User: Which surface of the target does this nanobody cover? The target is a bacterial iron-only hydrogenase system regulator, possibly a single domain of it.

Target sequence: MRRIAVIGAILEKPGVSQKAFNDTISSFKGIVKGRMGIPVAEEDLAVISITLQGDLDEINALTGKLGNLPGVTVRTAVSSDLKAGGA

Starting nanobody: QVQLQESGGGLVQPGGSLRLSCAASGFTVGDYLMSWVRQAPGEGREWVSYIGSDSTKTYYARSVKGRFTIARDNVKNTLYLLMDSLKSDDTAVYYCARQGVDEETKEIEIHWGQGTQVTVSS

Modelled complex:
């Protein structure tokens, strides 16, 4: 099943999980369409959004892995099922 | 109602084997990404293995690749983890998880089981 999704992630004390977060995303680079990050250094936070397009199983797996990292909170919004359009 | 119940954990010697089961109700295991996740004492959770909604897509953490096998029985609606060549580092609580989209919220949700303890000790 192919979907469009966006992961919204907040990393508290990002130095703790930053490497693992980036490594995890790299292992799913086939579905990553773009990412944007804004550091909030005075609060020791980072805010990252990731746009995905691809297989729902991979979107699910990436969401679970990121959300299980220390200090990382994620929510992933997913489009309706993508249909084959006209040619 | 989604329910997941793990079983098959226990005490085993290094080099031994265990077979974990996760009985599912309220949904069909073949329709979802199903995962095994473990948590050792004082540590974060580690994604050990997952199997995709079609049974041909599997993942294993490097720490368990070649030793663990994930499988699904759609007739019994049960997820399995066959663990061979167990090491002391495999000691943890093992959780079964279902990952999927909640079609009302349009967000991915994870449903967790209660966990089953695996202890590898001589």
């Amino acid at each position: 099943m192919r979907r469009i999704a966006v992961i919204g992630a907040i990393l508290e004390k990002p130095g703790v999980s930053q490497k693992a977060f980036n490594d995890t995303i790299s292992s799913f680079k086939g579905i990553v369409k773009g990412r944007m990050g804004i550091p909030v250094a005075e609060e020791d936070l980072a805010v990252i959004s990731i746009t995905l397009q691809g297989d729902l199983d991979e979107i699910n797996a990436l969401t679970g892995k990121l959300g299980n990292l220390p200090g990382v909170t994620v929510r992933t919004a997913v489009s309706s099922d993508l249909k084959a359009g006209g040619a | 109602q989604v329910q997941l119940q793990e079983s098959g954990g226990g005490l085993v010697q290094p080099g031994g084997s265990l077979r974990l089961s996760c009985a599912a109700s309220g949904f069909t295991v073949g329709d979802y990404l199903m995962s095994w996740v473990r948590q050792a004492p004082g540590e974060g959770r580690e994604w050990v293995s997952y199997i995709g909604s079609d049974s041909t897509k599997t993942y294993y953490a490097r720490s368990v690749k070649g030793r663990f096998t994930i499988a699904r029985d759609n007739v019994k609606n049960t997820l399995y983890l066959l663990m061979d060549s167990l090491k002391s580092d495999d000691t943890a609580v093992y959780y079964c998880a279902r990952q999927g989209v909640d079609e009302e919220t349009k967000e991915i949700e994870i449903h967790w089981g209660q966990g089953t303890q695996v202890t590898v000790s001589s």

Expert: It covers a helix running from about L56 to N68 of the target, along with neighbouring strand residues R3, T76, A77 and V78. The binder's CDR1, CDR2 and framework lie against the helix, while CDR3 pairs backbone to backbone with a strand. Numbering is sequential along each chain, with no antibody scheme. All structures and effects of substitutions here are computed predictions, not measurements.

User: With the starting nanobody as the reference, what does G52N+Q99N+K106N do?

Expert: This mutant is predicted to diminish binding. In the reference, binder G52 in CDR2 grazes target D57. In CDR3, Q99 rests on target N60 and hydrogen bonds to its backbone, and K106 pairs its backbone with that of target V78. The mutant has no reliable modelled placement, and the loss cannot be assigned to any one substitution.

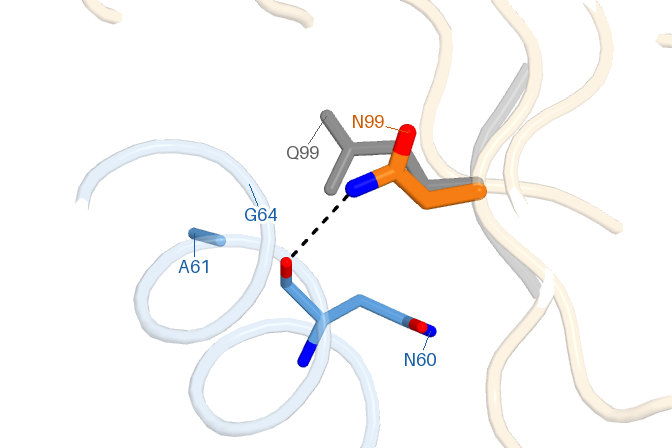
Binder Q99N beside target N60, A61 and G64, with the old side chain gray, the new one orange and target residues blue. Only one of the repeated predictions is pictured each time, with dashes for its possible hydrogen bonds; only those that persist from model to model count as bonds in the text.

User: What about S53N, in CDR2?

Expert: S53N is predicted to be damaging. The binder's serine hydrogen bonds to target D57 through both its backbone and its hydroxyl. Where asparagine would sit is uncertain, but its longer side chain may not fit that close arrangement around the carboxylate.

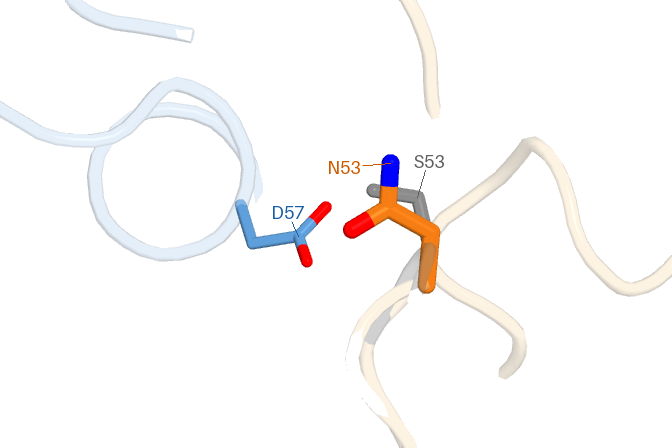
Binder S53N with target D57.

User: And K106N by itself?

Expert: It is predicted to be tolerated, with binding about level, so the reference stays. Binder N106 keeps the backbone bond to target V78, although the salt bridge from binder E103 to target R3 disappears. This suggests that the earlier triple mutant suffers from G52N, Q99N or the combination.

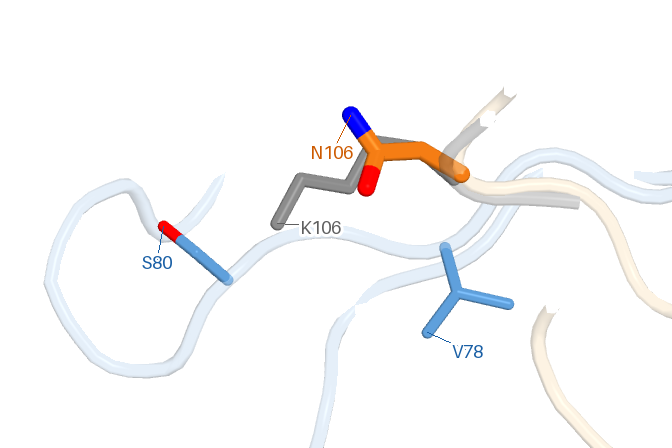
Binder K106N near target V78 and S80.

User: How does L33I fare in CDR1?

Expert: Binding is predicted to diminish. Binder L33 lies against D57, N60 and A61 on the target helix. Isoleucine is the same size but branches closer to the backbone, which could spoil that fit. The mutant's pose is too uncertain to confirm this.

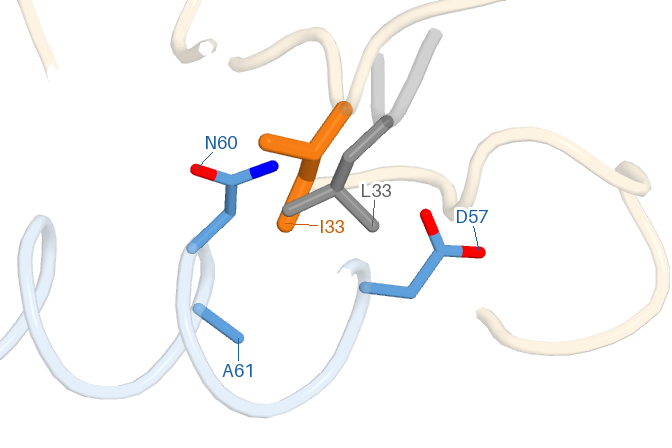
Binder L33I with target D57, N60 and A61.

User: What happens with K106I?

Expert: The substitution is predicted to be damaging. Lysine and asparagine both support the backbone bond to target V78, whereas isoleucine yields no dependable complex. Losing the charge is unlikely to be the whole reason, since asparagine is also neutral. A branched, hydrophobic side chain may suit this part of the loop poorly.

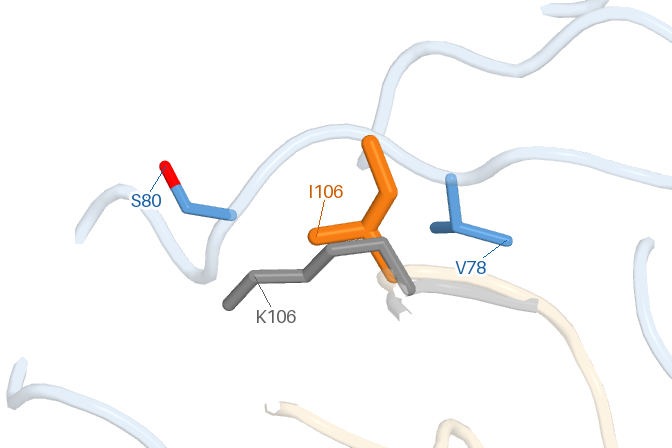
Binder K106I near target V78 and S80.

User: Further along CDR3, what does I110Y do?

Expert: I110Y is predicted to diminish binding. Binder I110 only brushes target G64, and the tyrosine's contacts cannot be read with confidence. A light contact need not mean spare room, and the larger ring might crowd the helix.

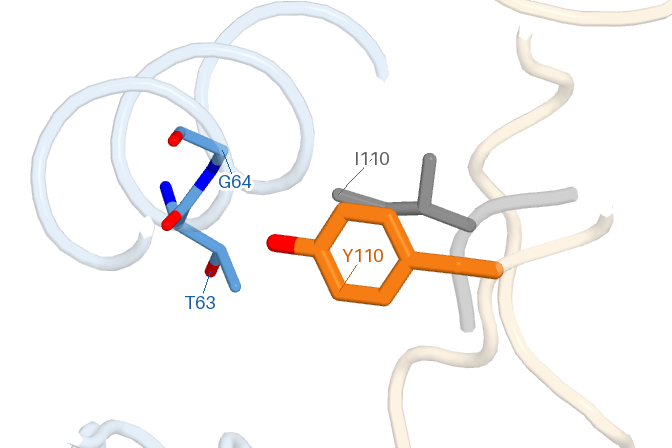
Binder I110Y beside target T63 and G64.

User: What is the effect of S53K?

Expert: It is predicted to be damaging. Lysine could in principle pair with target D57, but it removes the hydroxyl that bonds there, and no trustworthy pose emerges. With asparagine also unfavorable, this binder position seems to need a short hydrogen bond donor.

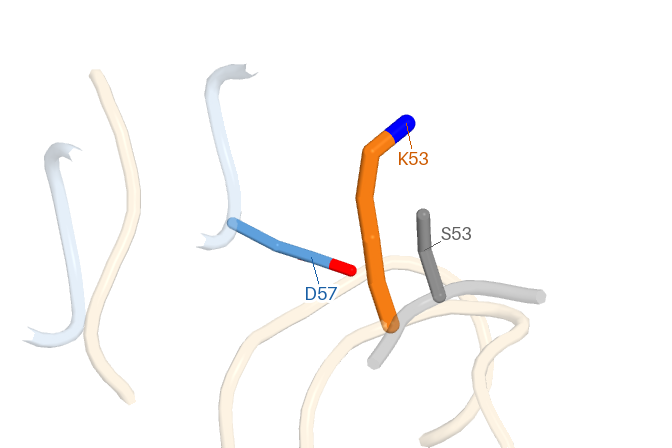
Binder S53K with target D57.

User: And L33V+G52L+E103W?

Expert: Together they are predicted to diminish binding. Valine shortens the binder side chain lying on target D57, N60 and A61, leucine adds bulk where glycine skims target D57, and tryptophan removes the charge that pairs with target R3. Any of these could matter, and the new contacts are unresolved.

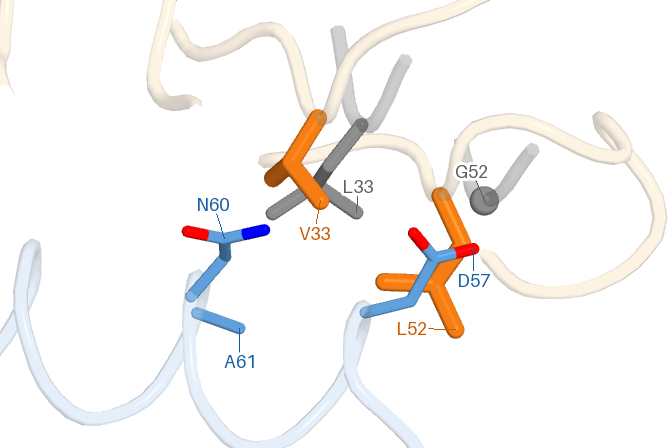
Binder L33V and G52L near target D57, N60 and A61.

User: What about reversing a charge with K106E?

Expert: That is predicted to be damaging. The reference contact with target V78 uses only backbone atoms, and the mutant cannot be placed reliably, so the contacts do not explain the result. As with isoleucine, side chain identity appears to matter even where the backbone makes the bond.

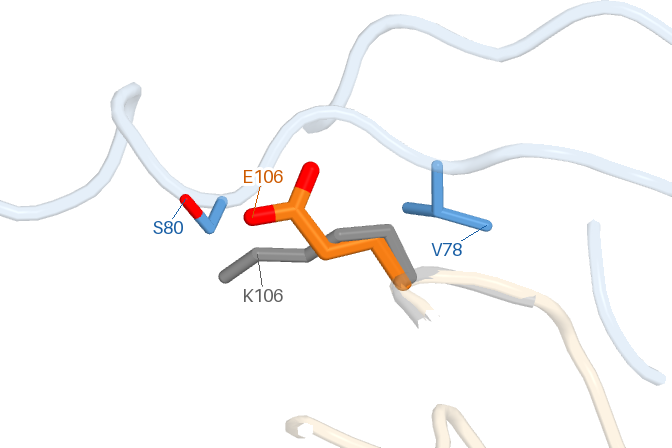
Binder K106E near target V78 and S80.

User: How does Y50K+G52L+I108V compare?

Expert: This mutant is predicted to diminish binding sharply. In the reference, binder Y50 rests on target A61, and binder G52 sits close to target D57. Binder I108 nestles among target I59, N60, T63, T76 and V78, between helix and strand, and bonds to the backbone of that T76. Losing the aromatic ring, crowding the glycine site and underfilling the groove are all plausible costs, but they come together and leave no credible pose.

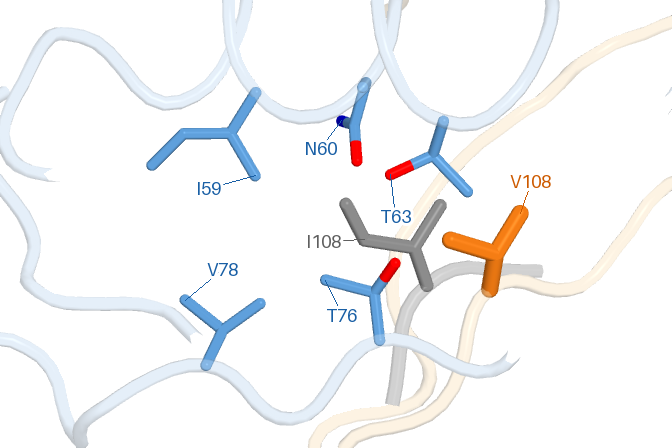
Binder I108V among target I59, N60, T63, T76 and V78.

User: What does I108L do alone?

Expert: It is predicted to be damaging. Leucine is similarly hydrophobic, so the groove between the target's helix and strand may select for isoleucine's shape. Isoleucine also favors the extended backbone that pairs with target T76. Both ideas are inferences, because the mutant's placement is unclear.

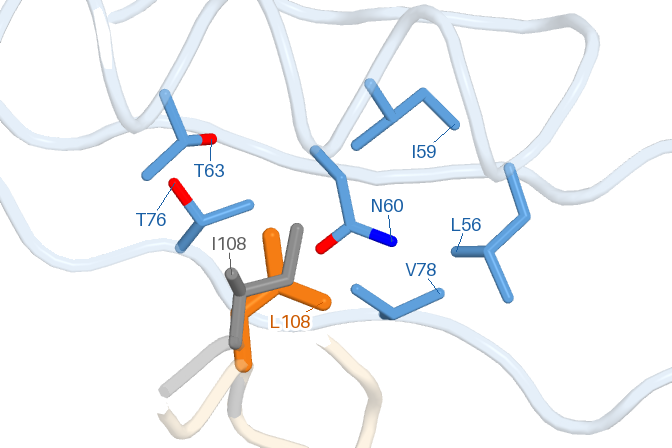
Binder I108L among target L56, I59, N60, T63, T76 and V78.

User: And Q99H?

Expert: Q99H is predicted to boost binding, and this mutant becomes the reference. Histidine still lies against target N60 but lacks glutamine's hydrogen bond to its backbone, and binder R45 loses its contact with target N68. The flat ring may fit the helix surface better, though the contacts alone do not account for the gain.

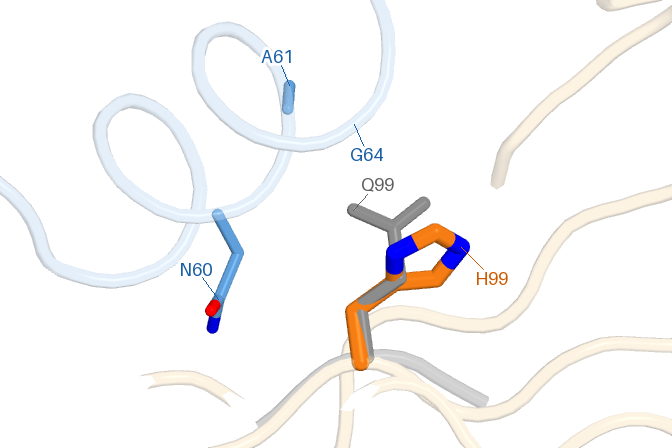
Binder Q99H beside target N60, A61 and G64.

User: On that background, what does T56D do?

Expert: It is predicted to be advantageous and is carried forward with Q99H. Neither threonine nor aspartate at this CDR2 position touches the target consistently. Nearby, binder Y50 takes over from binder Y59 in packing against target K65. The effect may be indirect, perhaps through a shift in the loop.

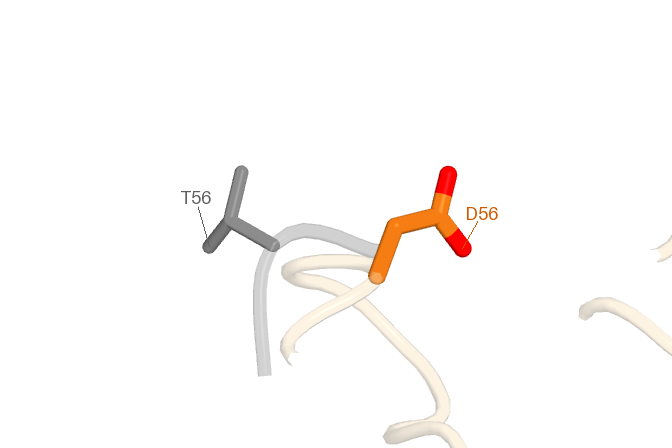
Binder T56D, with no target residue close enough to be drawn.

User: What about adding T58S+K106N+E107L?

Expert: The combination is predicted to boost binding, making it the new reference. Binder position 58 has no stable target contact before or after, and N106 preserves the backbone bond to target V78. Binder E107, which pairs with target R75 in the starting nanobody, only skims target R75, T76 and A77 in the outgoing reference. Leucine settles against that A77, a reasonable hydrophobic match.

Elsewhere, binder R45 gains hydrogen bonds to target N68 and the backbone of target G67, while binder E103 loses its salt bridge to target R3. No mutant isolates which substitution brings the benefit.

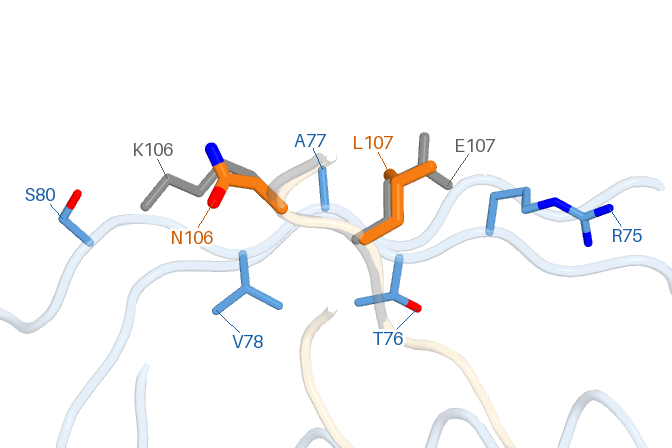
Binder K106N and E107L along target R75, T76, A77, V78 and S80.

User: From there, how does L107I fare?

Expert: It is predicted to be tolerated, with no clear change in binding, and the reference keeps leucine. Isoleucine touches target T76 as well as A77, so either hydrophobic shape seems to fit, and the broader contact brings no evident advantage.

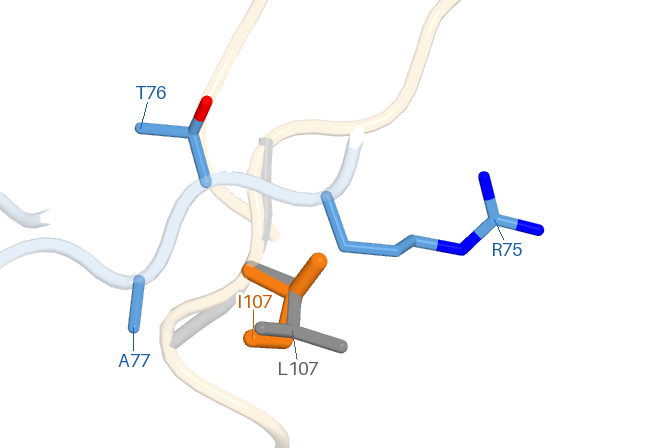
Binder L107I beside target R75, T76 and A77.

User: And G30I, in CDR1?

Expert: Predicted binding is essentially unchanged, and the substitution is not kept. Neither glycine nor isoleucine makes a lasting contact with the target, which probably explains why the added bulk matters little.

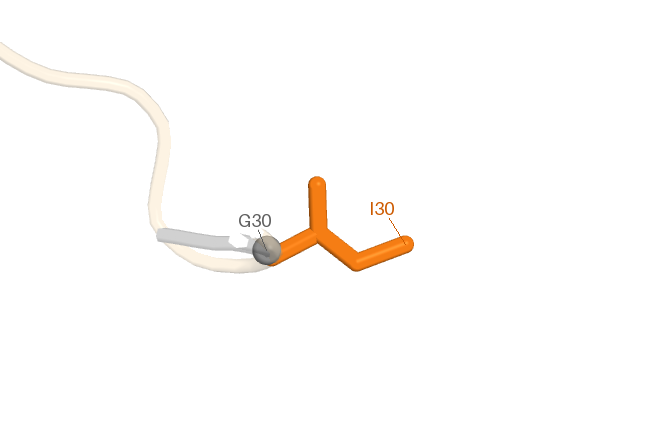
Binder G30I, with no target residue near enough to be drawn.

User: Which design comes out best overall?

Expert: It is the mutant carrying T56D+T58S+Q99H+K106N+E107L. Together these are predicted to boost binding greatly over the starting nanobody, although confidence in the modelled interface is only moderate.

Final sequence: QVQLQESGGGLVQPGGSLRLSCAASGFTVGDYLMSWVRQAPGEGREWVSYIGSDSDKSYYARSVKGRFTIARDNVKNTLYLLMDSLKSDDTAVYYCARHGVDEETNLIEIHWGQGTQVTVSS

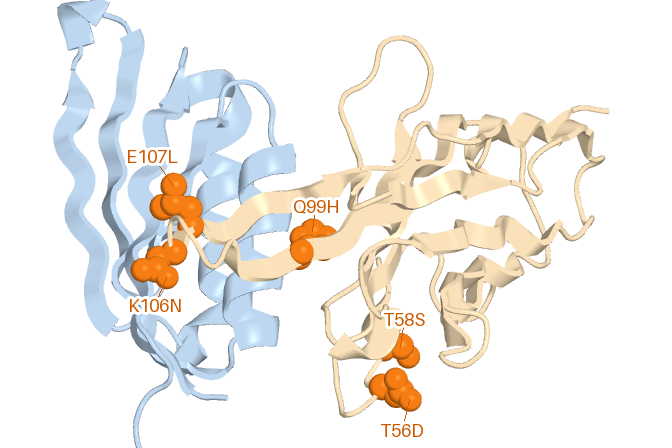
The whole final complex, with the target pale blue, the binder pale orange and side chains that differ from the start as orange spheres.

User: So what does this target want from a binder?

Expert: The predictions favor a CDR3 that pairs with the target strand, through the backbones of binder positions 106 and 108, and puts isoleucine at 108 into the groove beside the helix. Binder position 106 accepts lysine or asparagine, and leucine or isoleucine at 107 covers target A77.

Along the helix, they favor binder leucine at 33 and histidine at 99 against target N60, and binder serine at 53 bonding to target D57. In the best model, binder W47 and Y50 lie on target K65, and binder R45 bonds to target G67 and N68. Aspartate at binder position 56 is favored despite having no steady contact.

The binder substitutions to avoid, by these predictions, are asparagine or lysine at 53, isoleucine or glutamate at 106, tyrosine at 110, and swaps between leucine and isoleucine at 33 or 108, where shape appears to matter. Replacing binder G52 also deserves caution, though that evidence comes only from combined mutants.